A binder for this site, on a nuclear transport factor 2 family protein, has to cover aromatic and aliphatic side chains that lie among charged ones, across helix, strand and loop. Burying nonpolar surface is favorable, but a polar group that loses its water generally needs a new partner.

The target sequence is: MTAARADEAHDVEQPGLSLQDRLEIAELPARFCHYSDYAAYHRFADLFTEDVVTVLVGIGEYVGLQAQIQHARDTEKWTGAQAWHVVANLWIAPTEDGAAVHYYMLGMLRMGADAGGTVNTSGRFVDHVVRTPSGWRIRRREFTLDRPVVPPDMA

The starting design is a helical minibinder of 86 residues: DEEEKKKKKQALEQQYKLAKKGYDENKDNLSDEKKLQLINLQQDAIMWMTAKGLPDPDFDFTDENPEKIKGEISPSALDMVKKVLQ

Predicted starting complex, target first:
Amino acid sequence: MTAARADEAHDVEQPGLSLQDRLEIAELPARFCHYSDYAAYHRFADLFTEDVVTVLVGIGEYVGLQAQIQHARDTEKWTGAQAWHVVANLWIAPTEDGAAVHYYMLGMLRMGADAGGTVNTSGRFVDHVVRTPSGWRIRRREFTLDRPVVPPDMA
Amino acid sequence: DEEEKKKKKQALEQQYKLAKKGYDENKDNLSDEKKLQLINLQQDAIMWMTAKGLPDPDFDFTDENPEKIKGEISPSALDMVKKVLQ
């Protein structure tokens, strides 16, 4: 009698994230880095919901898919092809409506023709992701930069 | 209030352009620490403009001509870049 219940309980008790879900979710931050670094901004529609919000902790926020694209373009324009990003220490926590993806991101720069890459910034991210009919998407991103961001005219 | 937003936008654009000019003109003679300081001034300007909705389509972050710095130069933006270059 116990064997039948064990099989039944095994089949019913997995409402959370599948291995396939976890793989798709884990790719979102990595794809963001590649799409940003290679100026494939039209691909951001594959990563974010239309109503996505990014919070720059301690600074403000920007809302909507087009705002994410514009910020990436503004960042690429000032650093050019000499900048890129690395995702590290990623882990996924299931939530009631999807997942929270925690990771560190390193902003890398090449600061001379003969130099190797170096880290210019680091930050901590939490991406809140949801399932949509077209796949997993980031609905909210919280970014904490690991240094203060205070322009003199804003203080 | 509209004039206050315009002044803040101009100051951030000036911080970006002055820092970029200082970097581009001096990078072969600057320490890595000073290069990073100029890069961070540019990044800070972009972060604040984005968070406050201040960038618009006619501002070109890739414009490498510092002679296009608009309006009265913000004393704080100039001072920040001068301190790095000293």

All structures and changes in binding described here are computed predictions, and none is an experimental observation. Each mutant carries substitutions in the binder and is compared with the reference, the best design up to that point.

## Mutant 1: positions 32 and 50

In p.Asp32Tyr + p.Thr50Lys, both substitutions fall in helix 2. Asp32 rests against the target's Met111, while Thr50 contacts target Tyr62 and His71 and hydrogen-bonds to the histidine.

Predicted binding is greatly reduced. The mutant cannot be placed reliably on the target, so there are no new contacts to interpret. A long, charged lysine may fit poorly in the threonine's place, but either substitution could be responsible.

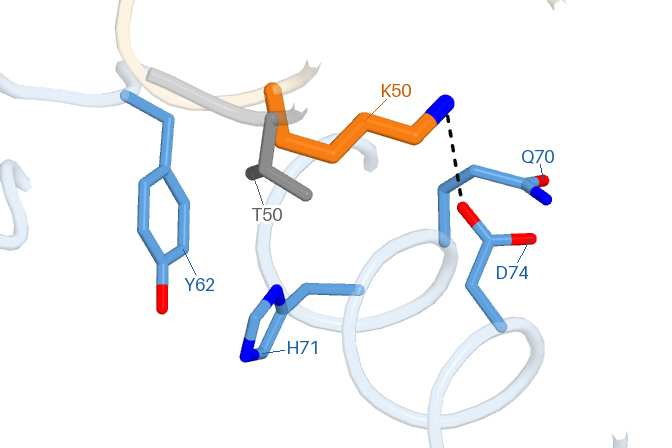
The site of p.Thr50Lys, with the old side chain gray, the new one orange, and target Tyr62, Gln70, His71 and Asp74 blue. These views use one predicted model apiece and draw its polar contacts as dashes; the description keeps to bonds found in a majority of the models.

## Mutant 2: positions 16 and 44

The pair p.Tyr16Phe + p.Asp44Asn removes a hydroxyl and a charge. Tyr16, in helix 1, leans on target Trp78; Asp44, in helix 2, forms a salt bridge with target Arg147 and touches Val149.

The result is reduced predicted binding, with no dependable model of the complex. Loss of the salt bridge is a plausible cause, although the two substitutions are not separated.

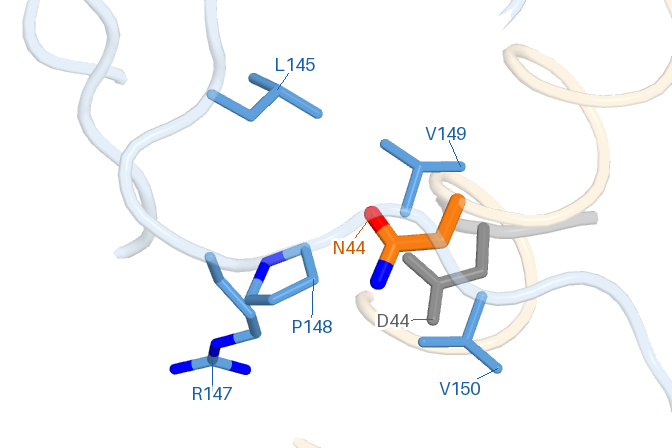
Substitution p.Asp44Asn beside target Leu145, Arg147 and Val149.

## Mutant 3: position 23

Tyr23, in helix 1, only grazes target Met111, and p.Tyr23Phe strips off its hydroxyl.

Predicted binding is essentially unchanged, and the starting design remains the reference. The phenylalanine makes just a glancing contact with target Thr79, suggesting that the hydroxyl matters little at this edge of the interface.

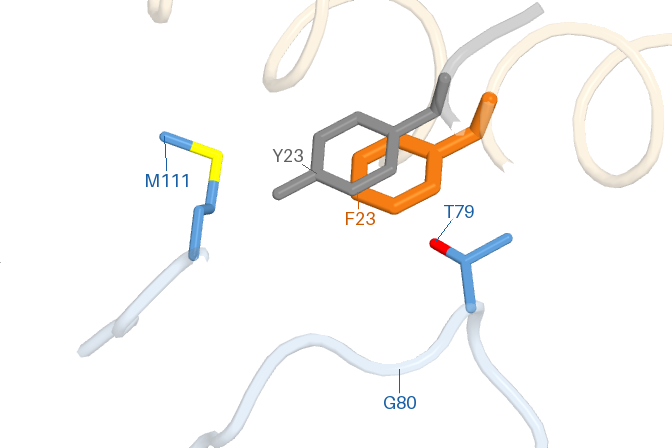
Substitution p.Tyr23Phe with target Thr79, Gly80 and Met111.

## Mutant 4: positions 39 and 74

This mutant is p.Ile39Leu + p.Ser74Asn. Ile39, in helix 2, sits against target Leu109 and Met111, whereas the binder's loop residue Ser74 has no lasting contact with the target.

Predicted binding is improved, and both substitutions enter the reference. Leu39 meets target Trp78 and Thr79, and Asn74 hydrogen-bonds to the backbone of target Asp153. Binder Ser76 gains a bond to that backbone too, and binder Met47 reaches target Val149. Better nonpolar fit, added hydrogen bonding or both could explain the gain.

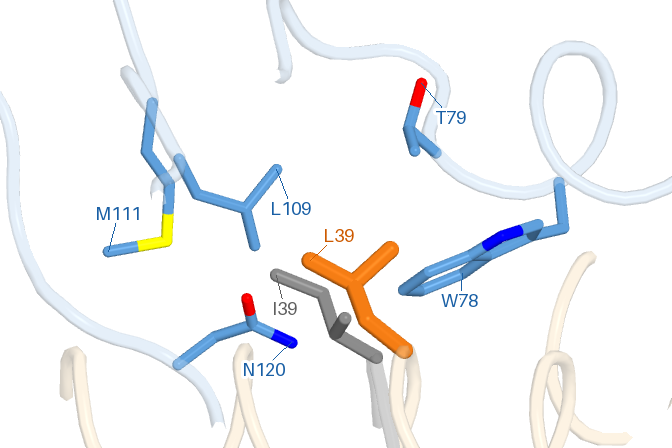
Substitution p.Ile39Leu among target Trp78, Thr79, Leu109 and Met111.

## Mutant 5: position 39

With p.Leu39Ile, the leucine lying against target Trp78 and Thr79 reverts, while binder Asn74 stays.

The reversion reduces predicted binding, so leucine contributes in its own right and is kept. Ile39 contacts target Trp78 and Leu109, and binder Lys35 and Ile46 pick up target Met111 and Thr75, respectively. Because leucine and isoleucine are isomers, shape is the likely issue: isoleucine branches closer to the backbone and is somewhat less suited to a helix.

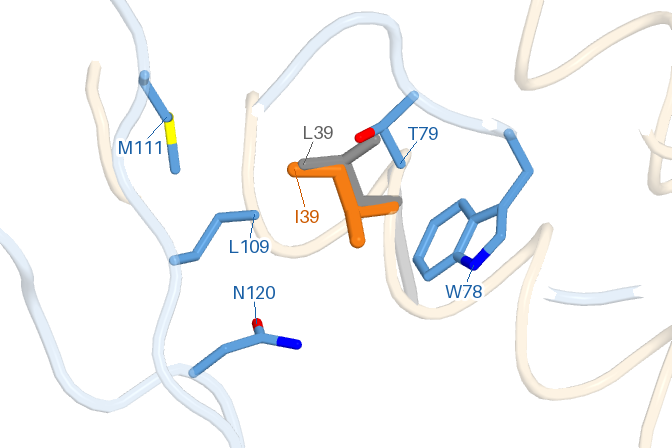
Substitution p.Leu39Ile near target Trp78, Thr79 and Leu109.

## Mutant 6: position 8

In helix 1, p.Lys8Leu replaces a lysine that lies against target Met154.

Predicted binding improves, making this the new reference. Leu8 keeps the same partner, and an uncharged side chain probably suits the nonpolar methionine better. Shifts elsewhere may also count. Binder Gln15 gains target Pro152, and binder Gln43 touches target Thr121 and moves its hydrogen bond from Arg147 to Asn120. Binder Asn40 loses its bond to Asn120, and binder Ile46 leaves target Asp74.

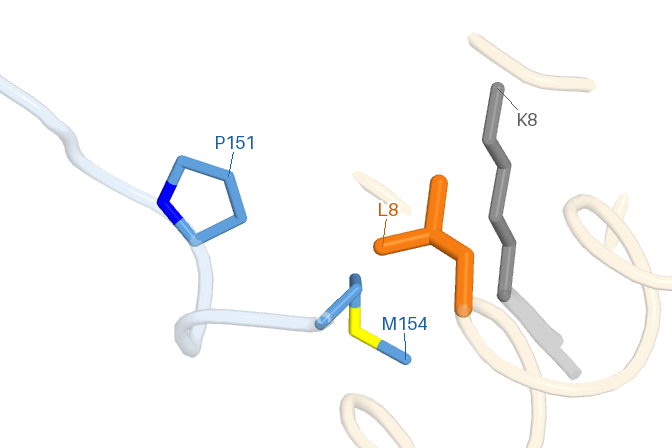
Substitution p.Lys8Leu with target Pro151 and Met154.

## Mutant 7: position 39

The substitution p.Leu39Ile now comes in the Leu8 background, where Leu39 touches target Trp78, Leu109 and Met111.

Once more, predicted binding is reduced. Isoleucine holds the first two partners but misses Met111. Binder Asn40 regains its bond to target Asn120, while binder Gln43 loses target Thr121. The repeated result supports a preference for leucine's shape.

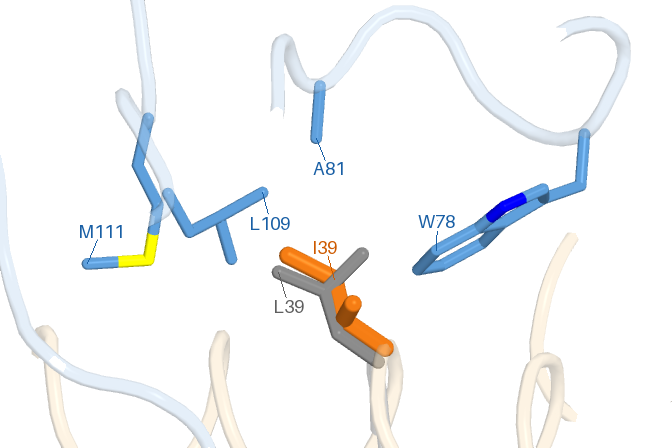
Substitution p.Leu39Ile amid target Trp78, Ala81, Leu109 and Met111.

## Mutant 8: position 44

Binder Asp44 pairs with the charge of target Arg147 and contacts Val149; p.Asp44Met puts a flexible, neutral side chain there.

Predicted binding is sharply reduced. Methionine still touches both residues but cannot form the salt bridge, and binder Met47 shifts from target Val149 to Phe143 and Leu145. Together with the earlier mutant containing Asn44, this suggests that the arginine needs a negative partner, for which nonpolar contact is a poor replacement.

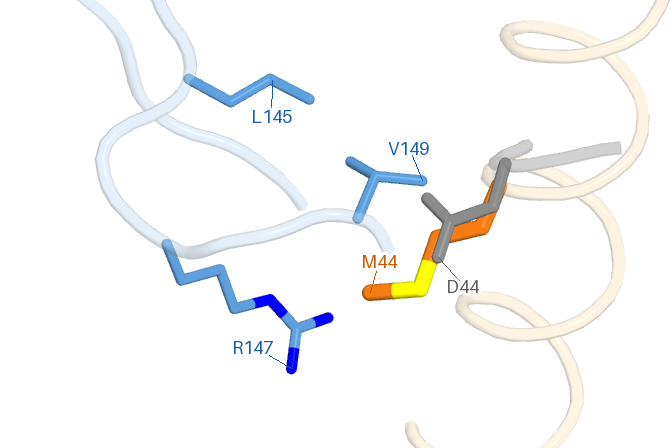
Substitution p.Asp44Met facing target Leu145, Arg147 and Val149.

## Mutant 9: position 80

In helix 3, p.Met80Tyr exchanges a methionine resting on target Pro152 for an aromatic residue.

This reduces predicted binding. The tyrosine finds no stable contact, and binder Ala11 and Gln15 also lose Pro152, although binder Trp48 gains it. Binder Gln43 trades target Thr121 for a bond to Arg147. The rigid ring may disturb a cluster around the proline that pliable methionine accommodates.

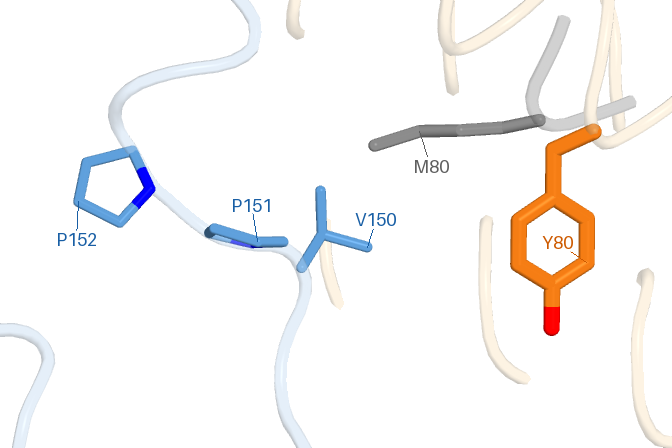
Substitution p.Met80Tyr alongside target Val150, Pro151 and Pro152.

## Mutant 10: positions 12 and 39

Next is p.Leu12Met + p.Leu39Val. Leu12, in helix 1, brushes target Pro151 and Pro152, and Leu39 spans target Trp78, Leu109 and Met111.

A large reduction in predicted binding follows. Met12 settles against both prolines, but binder Ala11 and Gln15 lose Pro152. Val39 misses Met111, and binder Gln42 loses its hydrogen bond to Trp78, though other bonds form elsewhere. Valine branches like isoleucine and is smaller, making it a reasonable suspect, but Met12 may share the blame.

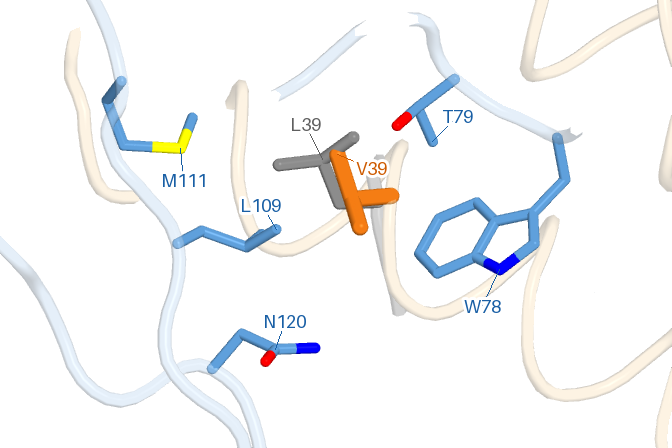
Substitution p.Leu39Val with target Trp78, Leu109 and Met111.

## Mutant 11: position 46

Ile46, in helix 2, lies against target Trp78, and p.Ile46Tyr gives it a ring and a hydroxyl.

Predicted binding is reduced. Tyr46 contacts target His71 and Asp74 instead, hydrogen-bonding to the aspartate. Meanwhile binder Leu39 loses target Met111, and binder Gln43 loses target Asn120 and Thr121. The new hydrogen bond apparently does not repay the disruption along the helix.

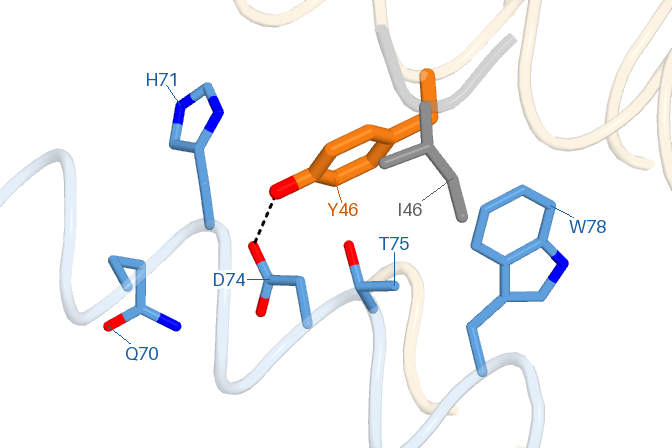
Substitution p.Ile46Tyr beside target His71, Asp74 and Trp78.

## Mutant 12: position 46

The same isoleucine, still against target Trp78, becomes its isomer in p.Ile46Leu.

There is no appreciable change in predicted binding, and Ile46 stays. Leucine touches target Asp74 in place of the tryptophan. This position seems less sensitive to branching than position 39, even though it tolerates tyrosine poorly.

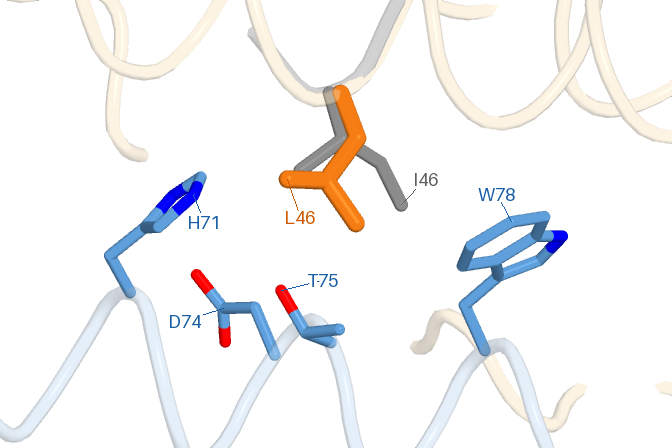
Substitution p.Ile46Leu near target Asp74, Thr75 and Trp78.

## Mutant 13: positions 32 and 43

Two polar residues of helix 2 turn nonpolar in p.Asp32Met + p.Gln43Phe. Asp32 touches target Met111; Gln43 contacts target Trp78 and Thr121 and hydrogen-bonds to Asn120.

Together they reduce predicted binding. Both new side chains preserve the packing, but phenylalanine cannot supply the hydrogen bond. That loss may be the cost, although an effect of Met32 cannot be excluded.

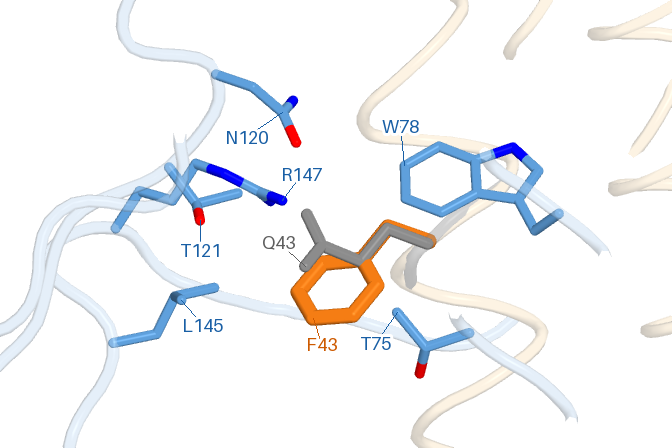
Substitution p.Gln43Phe among target Trp78, Asn120, Thr121 and Arg147.

## Mutant 14: positions 51 and 74

In p.Ala51Glu + p.Asn74Arg, both residues gain a charge. Ala51, in helix 2, sits against target Ile59 and Gly60, and binder Asn74 bonds to the backbone of target Asp153.

Predicted binding is greatly reduced, and the modelled arrangement is too uncertain to show why. Glutamate may be too large and polar for the alanine's place against the strand, or arginine may forfeit the backbone bond.

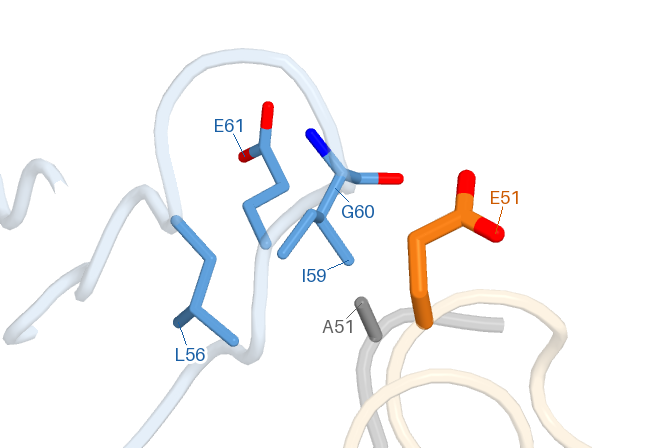
Substitution p.Ala51Glu opposite target Ile59, Gly60 and Glu61.

## Mutant 15: position 23

With p.Tyr23Met, the binder gives up a ring that lightly touches target Met111.

Predicted binding stays about the same, and the reference keeps its tyrosine. Methionine makes no persistent target contact. As with phenylalanine, the likely explanation is that this position contributes little to the interface.

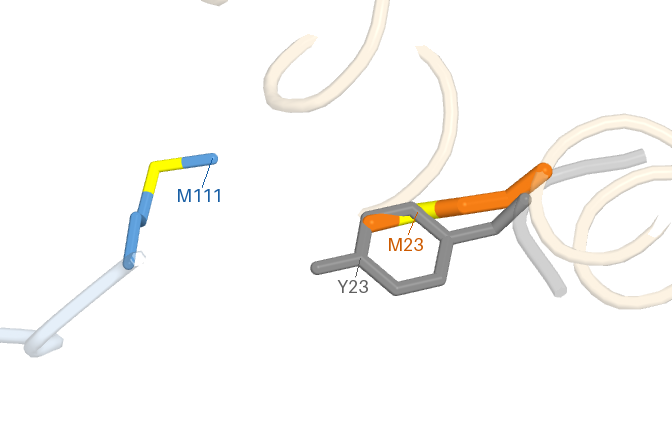
Substitution p.Tyr23Met shown with target Met111.

## Mutant 16: position 55

Pro55 lies in the binder loop after helix 2, without a consistent target contact. The substitution is p.Pro55Leu.

Predicted binding is greatly improved, and the mutant becomes the reference. Leu55 reaches target Asp74, and binder Phe61 gains target Trp78. Some interactions go: binder Gln43 and Trp48 stop packing against target Thr121 and Val149, respectively, and binder Thr50 loses its hydrogen bond to target His71. Aspartate is an unlikely partner for leucine, so the benefit may come largely from releasing proline's backbone constraint and letting the loop settle against the target helix.

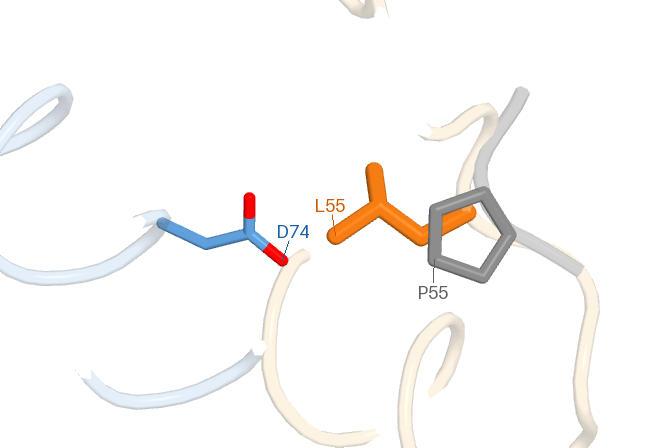
Substitution p.Pro55Leu next to target Asp74.

## Mutant 17: position 39

In p.Leu39Tyr, an aromatic side chain replaces the leucine that contacts target Trp78, Leu109 and Met111.

The mutant shows strongly reduced predicted binding. Tyrosine keeps Trp78 and Leu109 and adds target Thr79 and Asn120, but gives up Met111. Binder Leu36 loses target Thr118, and binder Gln43 loses a hydrogen bond to target Thr121. The ring probably crowds the site, so touching more residues need not mean fitting better.

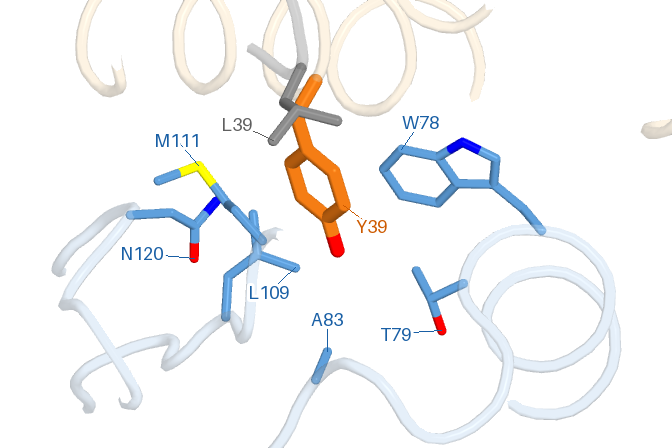
Substitution p.Leu39Tyr amid target Trp78, Thr79, Leu109, Met111 and Asn120.

## What the predictions favor

The best design is mutant 16, which carries p.Lys8Leu + p.Ile39Leu + p.Pro55Leu + p.Ser74Asn. Its interface is modelled with confidence, and its predicted binding is greatly improved over the start.

Its sequence is: DEEEKKKLKQALEQQYKLAKKGYDENKDNLSDEKKLQLLNLQQDAIMWMTAKGLLDPDFDFTDENPEKIKGEINPSALDMVKKVLQ

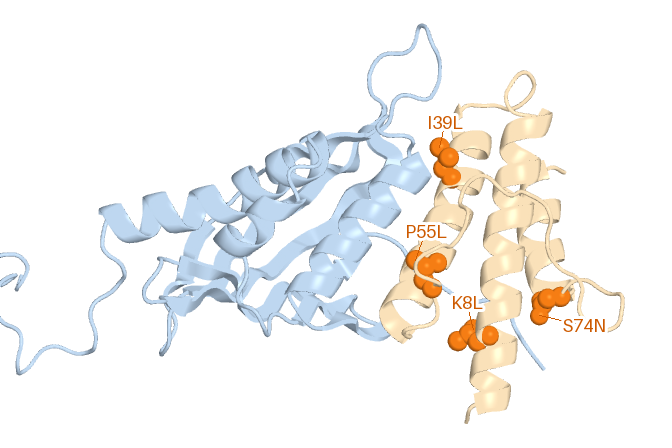
The final complex, with the target pale blue, the binder pale orange and side chains that differ from the start as orange spheres.

Binder helix 2 carries most of the interface. The predictions favor leucine at position 39, against target Trp78, Leu109 and Met111, and a negative charge at 44, opposite target Arg147. Position 46 accepts either isoleucine or leucine. Evidence for keeping the binder's hydrogen-bonding Gln43 and Asn74 and its small Thr50 and Ala51 is weaker, since it comes from paired substitutions.

Outside that helix, the predictions favor leucine at binder position 8 beside target Met154, leucine over proline at loop position 55, and methionine at 80 against target Pro152. Position 23 is indifferent to the replacements tried. The changes to avoid are neutralizing Asp44, branching close to the backbone at 39, and placing a bulky tyrosine at 39, 46 or 80.